Side-chain edits in a minibinder against a ParB/Sulfiredoxin domain

The target was a ParB/Sulfiredoxin domain-containing protein from an Anaerolineae bacterium: MDDRRGRRKAAWVEIPIGEVRLVSPMHLADWPRRAEVVPGFAERVARVRSTGRWPGRPLRVRRQGEGYVLVSGFSRLAVALEAGLEAVRAVVEAAVQEVPLSAIRLRPWQERARLNPQKLARRLEQARANVGGAPGCLALPVPLVVRPARAGEPAGYTLLDGLYWYHVALALAREGNLDNPFVPVIVRG

The starting binder was a helical minibinder of 67 residues: SEEELRRNLEEFLRLLKEGRSYAEIFRAFKRLYFSYVALVKAGDDSEVVREAGEVLDFIFRGYEENQ

Predicted structure:
């Protein structure tokens, strides 16, 4: 990081608020809880209205299709919307790639893992409610974390994180009778 | 009113299904929420109030479970 006092290397951009897309409708619930129970929400809205300035740290977003999906900053977005801002301040996360689900291999311990059926069912319900996503790509709320195949391994990727979301993706593919849908991933390593 | 709630519920669900922007969906969600709360406070238990309640319950329960 080329860091000097008061400056950071993190680049934020200004994007129209209308280009931010919802990944999961469950994130809408943050607004009423903030407005009703957390001191300072109304004060934050008033401050943004009077200054016109972005409230706090930039959002974290990810490019997906022709727009952006929100990764973090839901309460700040709610404040900005209440205050009537037309643009958001955002850091665009490093590339989320879309890869075929069949290109992802599990590690041996992941293949043997016993998943909690209630947790799996809950995440599947969450994914079914998702809106937004690239055409031909399953709209997982969280991208899988993978690494590229190593020398001596078949071409593709190995799953590092997101085992429950991997199984959710398999279930969605089966439900939709999809032969080999794409899934969002972050490639590490 | 019940008519207003019905319009707000249908609009919210339409925008959600169409994958519209967060801002559009959020504004529709607020209208749905406020019209729902007003009718519940008035003791209304019509079909549309129950339908809206199921949608809102799904959203709130999902949020709690993922915190």
């Amino acid at each position: 990081m080329d860091d000097r006092r008061g400056r950071r290397k993190a680049a934020w951009v200004e994007i129209p608020i209308g280009e931010v897309r919802l990944v999961s409708p469950m994130h809408l619930a943050d607004w009423p809880r903030r407005a009703e129970v957390v001191p300072g929400f109304a004060e934050r809205v008033a401050r943004v209205r009077s200054t016109g300035r972005w409230p706090g740290r930039p959002l974290r977003v990810r490019r997906q299709g022709e727009g952006y999906v929100l990764v973090s900053g839901f309460s700040r977005l709610a404040v900005a919307l209440e205050a009537g801002l037309e643009a958001v301040r955002a850091v665009v996360e490093a590339a989320v790639q879309e890869v075929p689900l069949s290109a992802i291999r599990l590690r041996p311990w992941q293949e043997r893992a016993r998943l909690n059926p209630q947790k799996l069912a809950r995440r599947l319900e969450q994914a079914r409610a998702n809106v937004g996503g690239a055409p031909g790509c399953l709209a997982l709320p969280v991208p899988l974390v993978v690494r590229p195949a190593r020398a001596g391994e078949p071409a593709g990727y190995t799953l590092l994180d997101g085992l429950y979301w991997y199984h959710v993706a398999l279930a969605l593919a089966r439900e939709g009778n999809l032969d080999n849908p794409f899934v969002p991933v972050i490639v590490r390593g | 009113s019940e008519e207003e709630l019905r319009r707000n519920l249908e609009e919210f669900l339409r925008l959600l299904k169409e994958g519209r922007s967060y801002a559009e969906i959020f504004r529709a969600f607020k209208r749905l929420y406020f019209s729902y709360v007003a009718l519940v406070k008035a003791g209304d238990d019509s079909e549309v109030v129950r339908e809206a309640g199921e949608v809102l319950d799904f959203i709130f329960r999902g949020y709690e479970e993922n915190q």

The site on the target combined a largely hydrophobic surface, including Leu22, Leu28, Trp31, Pro32, Phe74, Leu77 and Leu81, with charged and polar residues such as Asp30, Arg33, Glu82 and a helical stretch around Arg122, Glu125 and Gln126.

All structures and effects described here came from computation, not experiment. Each design carried one edit and was compared with the best design so far, called the reference. The first reference was the starting binder, which could not be placed reliably on the target.

The first design changed Ser21 to Leu in a binder loop, and its affinity was estimated to be lower than that of the reference. Neither version had a dependable binding position, so contacts could not explain the loss.

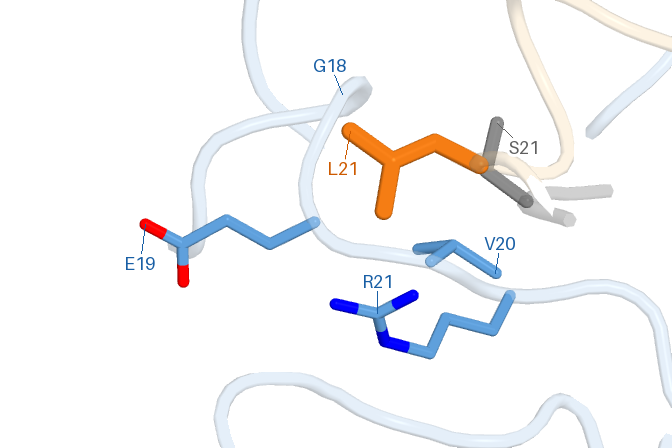
Ser21 to Leu, with the old side chain in gray, the new one in orange, and target Gly18, Glu19, Val20 and Arg21 in blue. Dashes in these pictures mark polar contacts in a single prediction; the text follows the consensus of the predictions, so the two can differ.

By the model's reckoning, Phe29 to Pro, in the binder's second helix, made a weaker binder than the reference. The complex remained uncertain. Proline lacks the backbone hydrogen that helical hydrogen bonding uses, so it may have disturbed the helix itself.

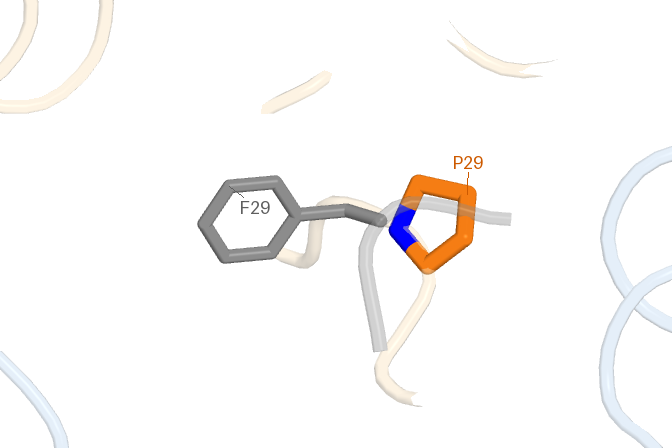
Phe29 to Pro, with the old binder laid onto the new pose and no target residue near enough to draw.

Tyr33 to Arg, further along that helix, was predicted to leave binding about as it was. Trading an aromatic ring for a positive charge did not settle the binder on the target, and the starting sequence remained the reference.

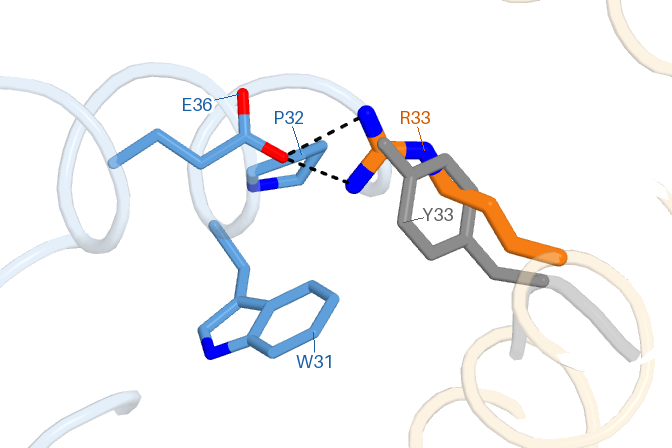
Tyr33 to Arg, with target Trp31, Pro32 and Glu36.

With Glu64 to Asp in the binder's third helix, affinity was estimated to be far higher than that of the reference. The binder now took up a well-defined position, in which Asp64 formed a salt bridge with target Arg33. Aspartate carries the same charge as glutamate on a shorter, less flexible side chain, which may have suited the distance to that arginine. This design became the reference.

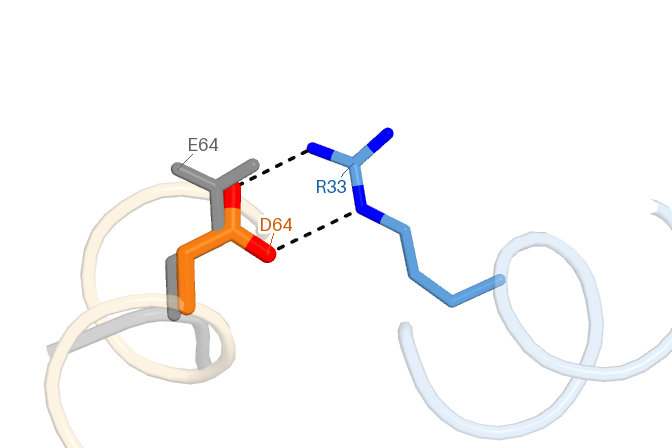
Glu64 to Asp, with target Arg33.

The model judged Tyr22 to Phe, in the second helix, to give a far weaker binder. Tyr22 had rested against target Val20, Arg21, Leu22, Leu28, Phe74, Leu77 and Leu81, with a hydrogen bond between its backbone and that of Val20. With phenylalanine, the placement became unreliable. The edit removed only a hydroxyl, which that bond did not use, so the contacts left the size of the loss unexplained.

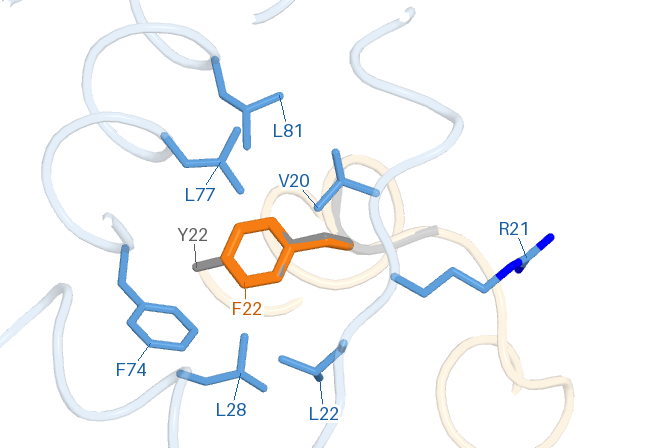
Tyr22 to Phe, with target Val20, Arg21, Leu22, Leu28, Phe74, Leu77 and Leu81.

Arg27 to Val, also in the binder's second helix, weakened predicted binding. Arginine had only grazed target Leu81, and valine made no lasting contact. With so little contact at stake, the cost may have come from the lost charge or from valine's poorer fit to a helical backbone.

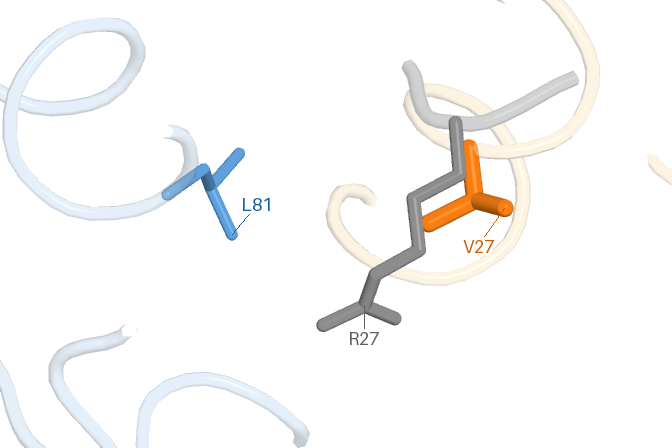
Arg27 to Val, with target Leu81.

For Arg61 to Gln in the third helix, estimated affinity fell far below that of the reference. Arg61 had made only glancing contact with target Glu125, yet with neutral glutamine the binder had no clear position. Its charge may have mattered more than that contact suggested.

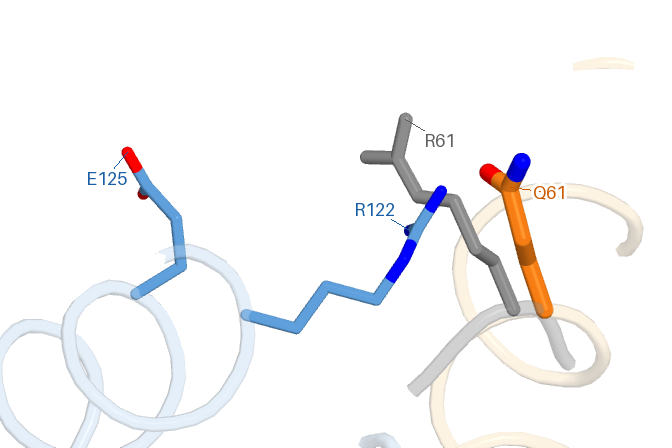
Arg61 to Gln, with target Arg122 and Glu125.

Tyr22 to Leu made a far weaker binder than the reference, according to the model. The tyrosine's broad contact around target Leu22, Phe74 and Leu77 gave way to an uncertain complex. Hydrophobic character alone was apparently not enough at this position.

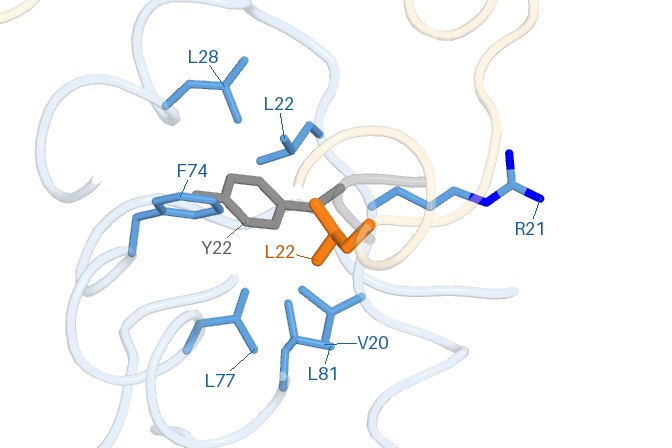
Tyr22 to Leu, with target residues including Leu22, Leu28, Phe74 and Leu77.

In the binder's first helix, Lys17 to Glu was predicted to weaken binding. Neither residue held a steady contact with the target, but binder Phe58 lost its packing against target Glu125 and Ala129. The charge reversal may have acted indirectly, by shifting how the helices sat.

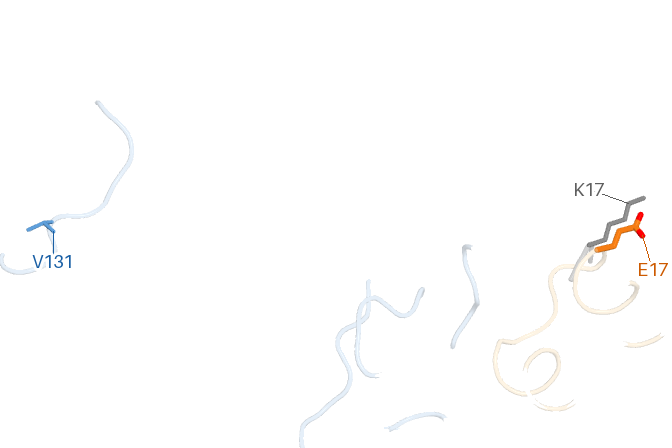
Lys17 to Glu, with target Val131.

The affinity of the Tyr22 to Val design was estimated to be higher than that of the reference. Valine kept contact with target Arg21, Leu22 and Leu77, without the backbone hydrogen bond. Elsewhere, binder Phe26 gained packing against target Phe74, while binder Ser21, Ile25 and Phe29 lost contact with target Gly18, Leu22 and Pro32, respectively.

A compact side chain branched close to the backbone may have allowed the helix to reseat in a way that phenylalanine and leucine did not, although this would not explain why tyrosine outperformed those two. This design, carrying Val22 and Asp64, became the reference.

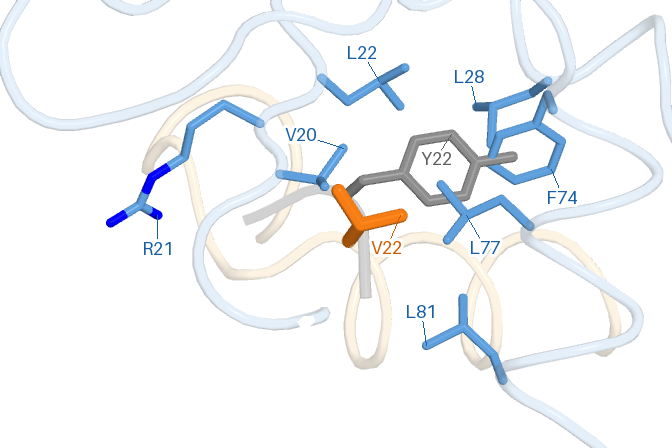
Tyr22 to Val, with target residues including Arg21, Leu22, Phe74 and Leu77.

By the model's reckoning, Glu65 to Asp in the third helix gave about as good a binder as the reference. The shorter side chain lost its packing against target Arg122 but kept the salt bridge, suggesting that charge was the more important feature. The edit was not carried forward.

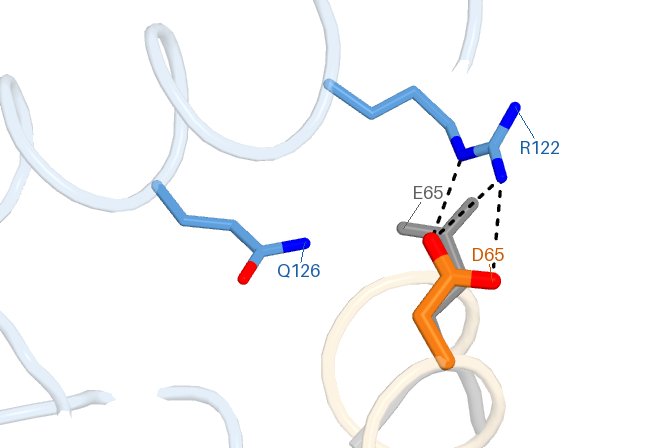
Glu65 to Asp, with target Arg122 and Gln126.

Phe26 to Asn, in the binder's second helix, greatly weakened predicted binding. The ring had nestled among target Trp31, Phe74, Ala78 and Leu81, and without it the binder could not be placed with confidence. A small polar amide probably could neither fill that hydrophobic space nor satisfy its hydrogen bonds there.

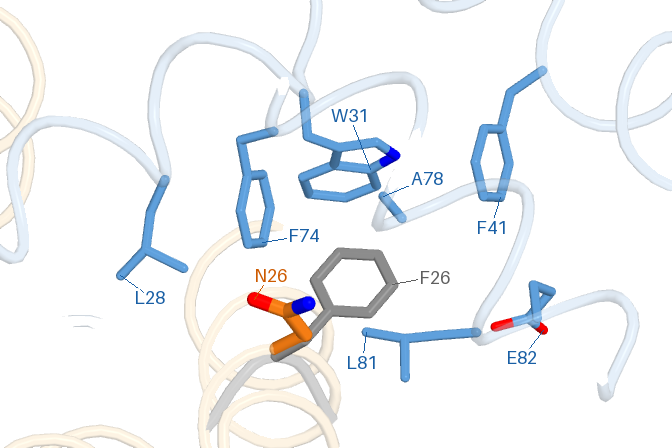
Phe26 to Asn, with the variant laid onto the earlier pose beside target residues including Trp31, Phe74, Ala78 and Leu81.

With Phe60 to Tyr in the third helix, affinity was estimated to be far lower than that of the reference. Phenylalanine had lain against target Ala29, Pro32 and Arg33, whereas tyrosine kept only Ala29. Binder Ile25 also lost contact with target Leu28. The added hydroxyl may have lacked room or a polar partner, displacing the ring.

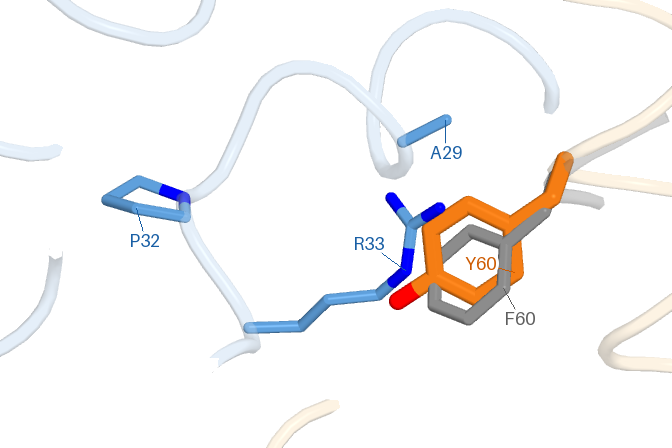
Phe60 to Tyr, with target Ala29, Pro32 and Arg33.

The model rated the Lys17 to Arg design about level with the reference. Lysine had brushed target Val131 in the current reference, and arginine made no persistent contact. Set beside the glutamate result, this suggested that charge mattered more here than exact shape. Lys17 was retained.

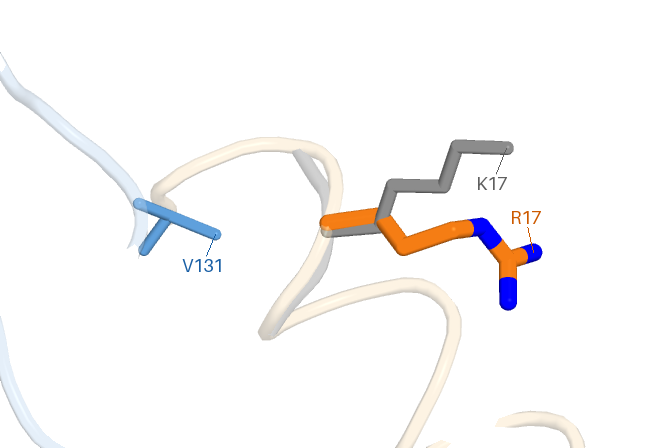
Lys17 to Arg, with target Val131.

Tyr33 to Trp in the binder left predicted binding essentially unchanged. Both rings lay against target Trp31 and Pro32, and binder Phe29 regained contact with Pro32. The position seemed to accept a larger ring without benefiting from it, and Tyr33 stayed.

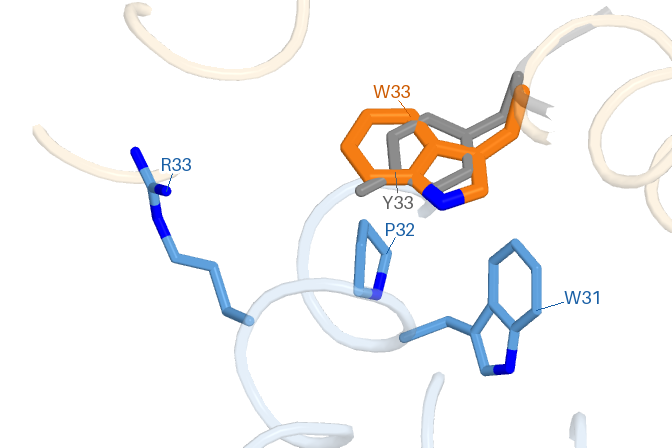
Tyr33 to Trp, with target Trp31, Pro32 and Arg33.

For Ala23 to Met in the second helix, estimated affinity was far below that of the reference. Alanine had just reached target Leu81, while methionine left the binder without a reliable placement. The longer side chain may have crowded a spot where the two proteins approached closely.

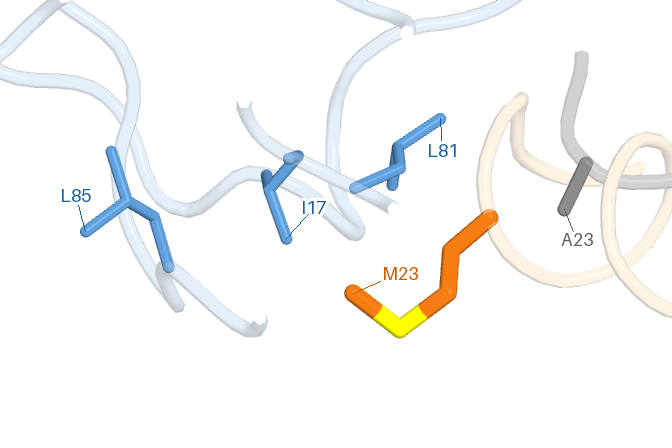
Ala23 to Met, with target Ile17, Leu81 and Leu85.

Arg61 to Glu gave a far weaker binder in the model. Arginine's light contacts with target Arg122 and Gln126 disappeared. Binder Phe58 also came away from target Glu125 and Gln126, and binder Phe60 from target Arg33, although binder Phe29 gained contact with target Pro32. Since glutamine had also fared badly, the positive charge may have helped position the third helix near target Glu125.

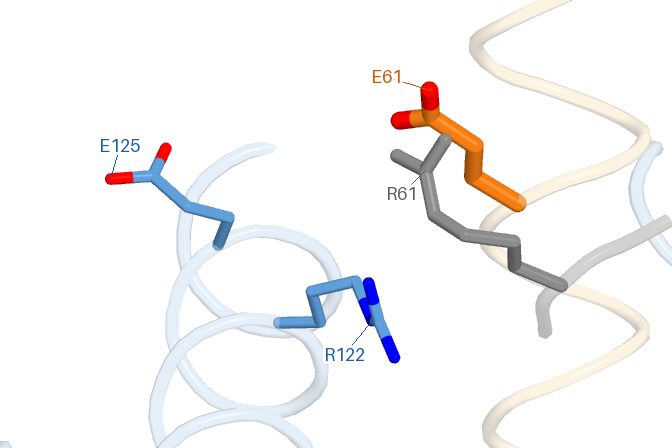
Arg61 to Glu, with target Arg122 and Glu125.

The best design overall combined Glu64 to Asp with Tyr22 to Val. It had a confidently modelled interface and was predicted to bind far better than the starting binder.

Its sequence was: SEEELRRNLEEFLRLLKEGRSVAEIFRAFKRLYFSYVALVKAGDDSEVVREAGEVLDFIFRGYDENQ

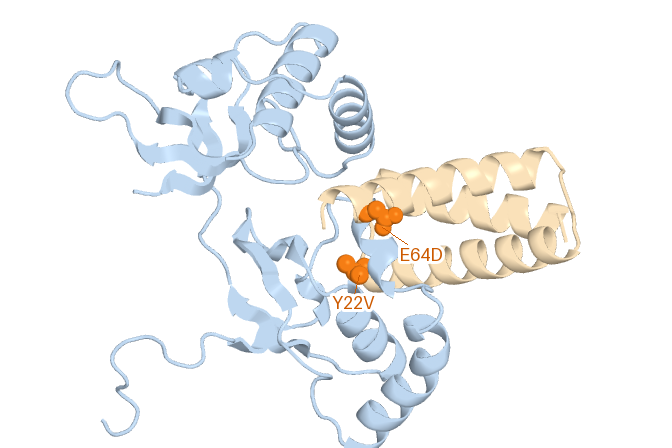
The whole final complex, with the target in pale blue, the binder in pale orange, and the changed side chains, Val22 and Asp64, as orange spheres.

Taken together, the predictions favored hydrophobic packing supported by well-placed charges. On the binder's second helix, they favored compact valine at 22 against target Leu22 and Leu77, phenylalanine at 26 against target Trp31 and Phe74, and small alanine at 23, with either tyrosine or tryptophan at 33. On the third helix, they favored phenylalanine at 60, arginine at 61, aspartate at 64 for target Arg33, and either acidic residue at 65 for target Arg122.

Other modelled contacts were never tested by an edit. Binder Phe12, Leu16, Ile25, Phe34, Phe58 and Ile59 added packing, binder Lys30 paired with target Glu82, and hydrogen bonds joined binder Tyr63 to target Asp30 and binder Asn66 to target Arg123 and Gln126.

The predictions argued against proline at binder position 29, leucine at 21, phenylalanine or leucine at 22, a long side chain at 23, valine at 27, and added polarity at 26 or 60. They also disfavored giving up the positive charge at 17 or 61, even though those residues made little direct contact with the target.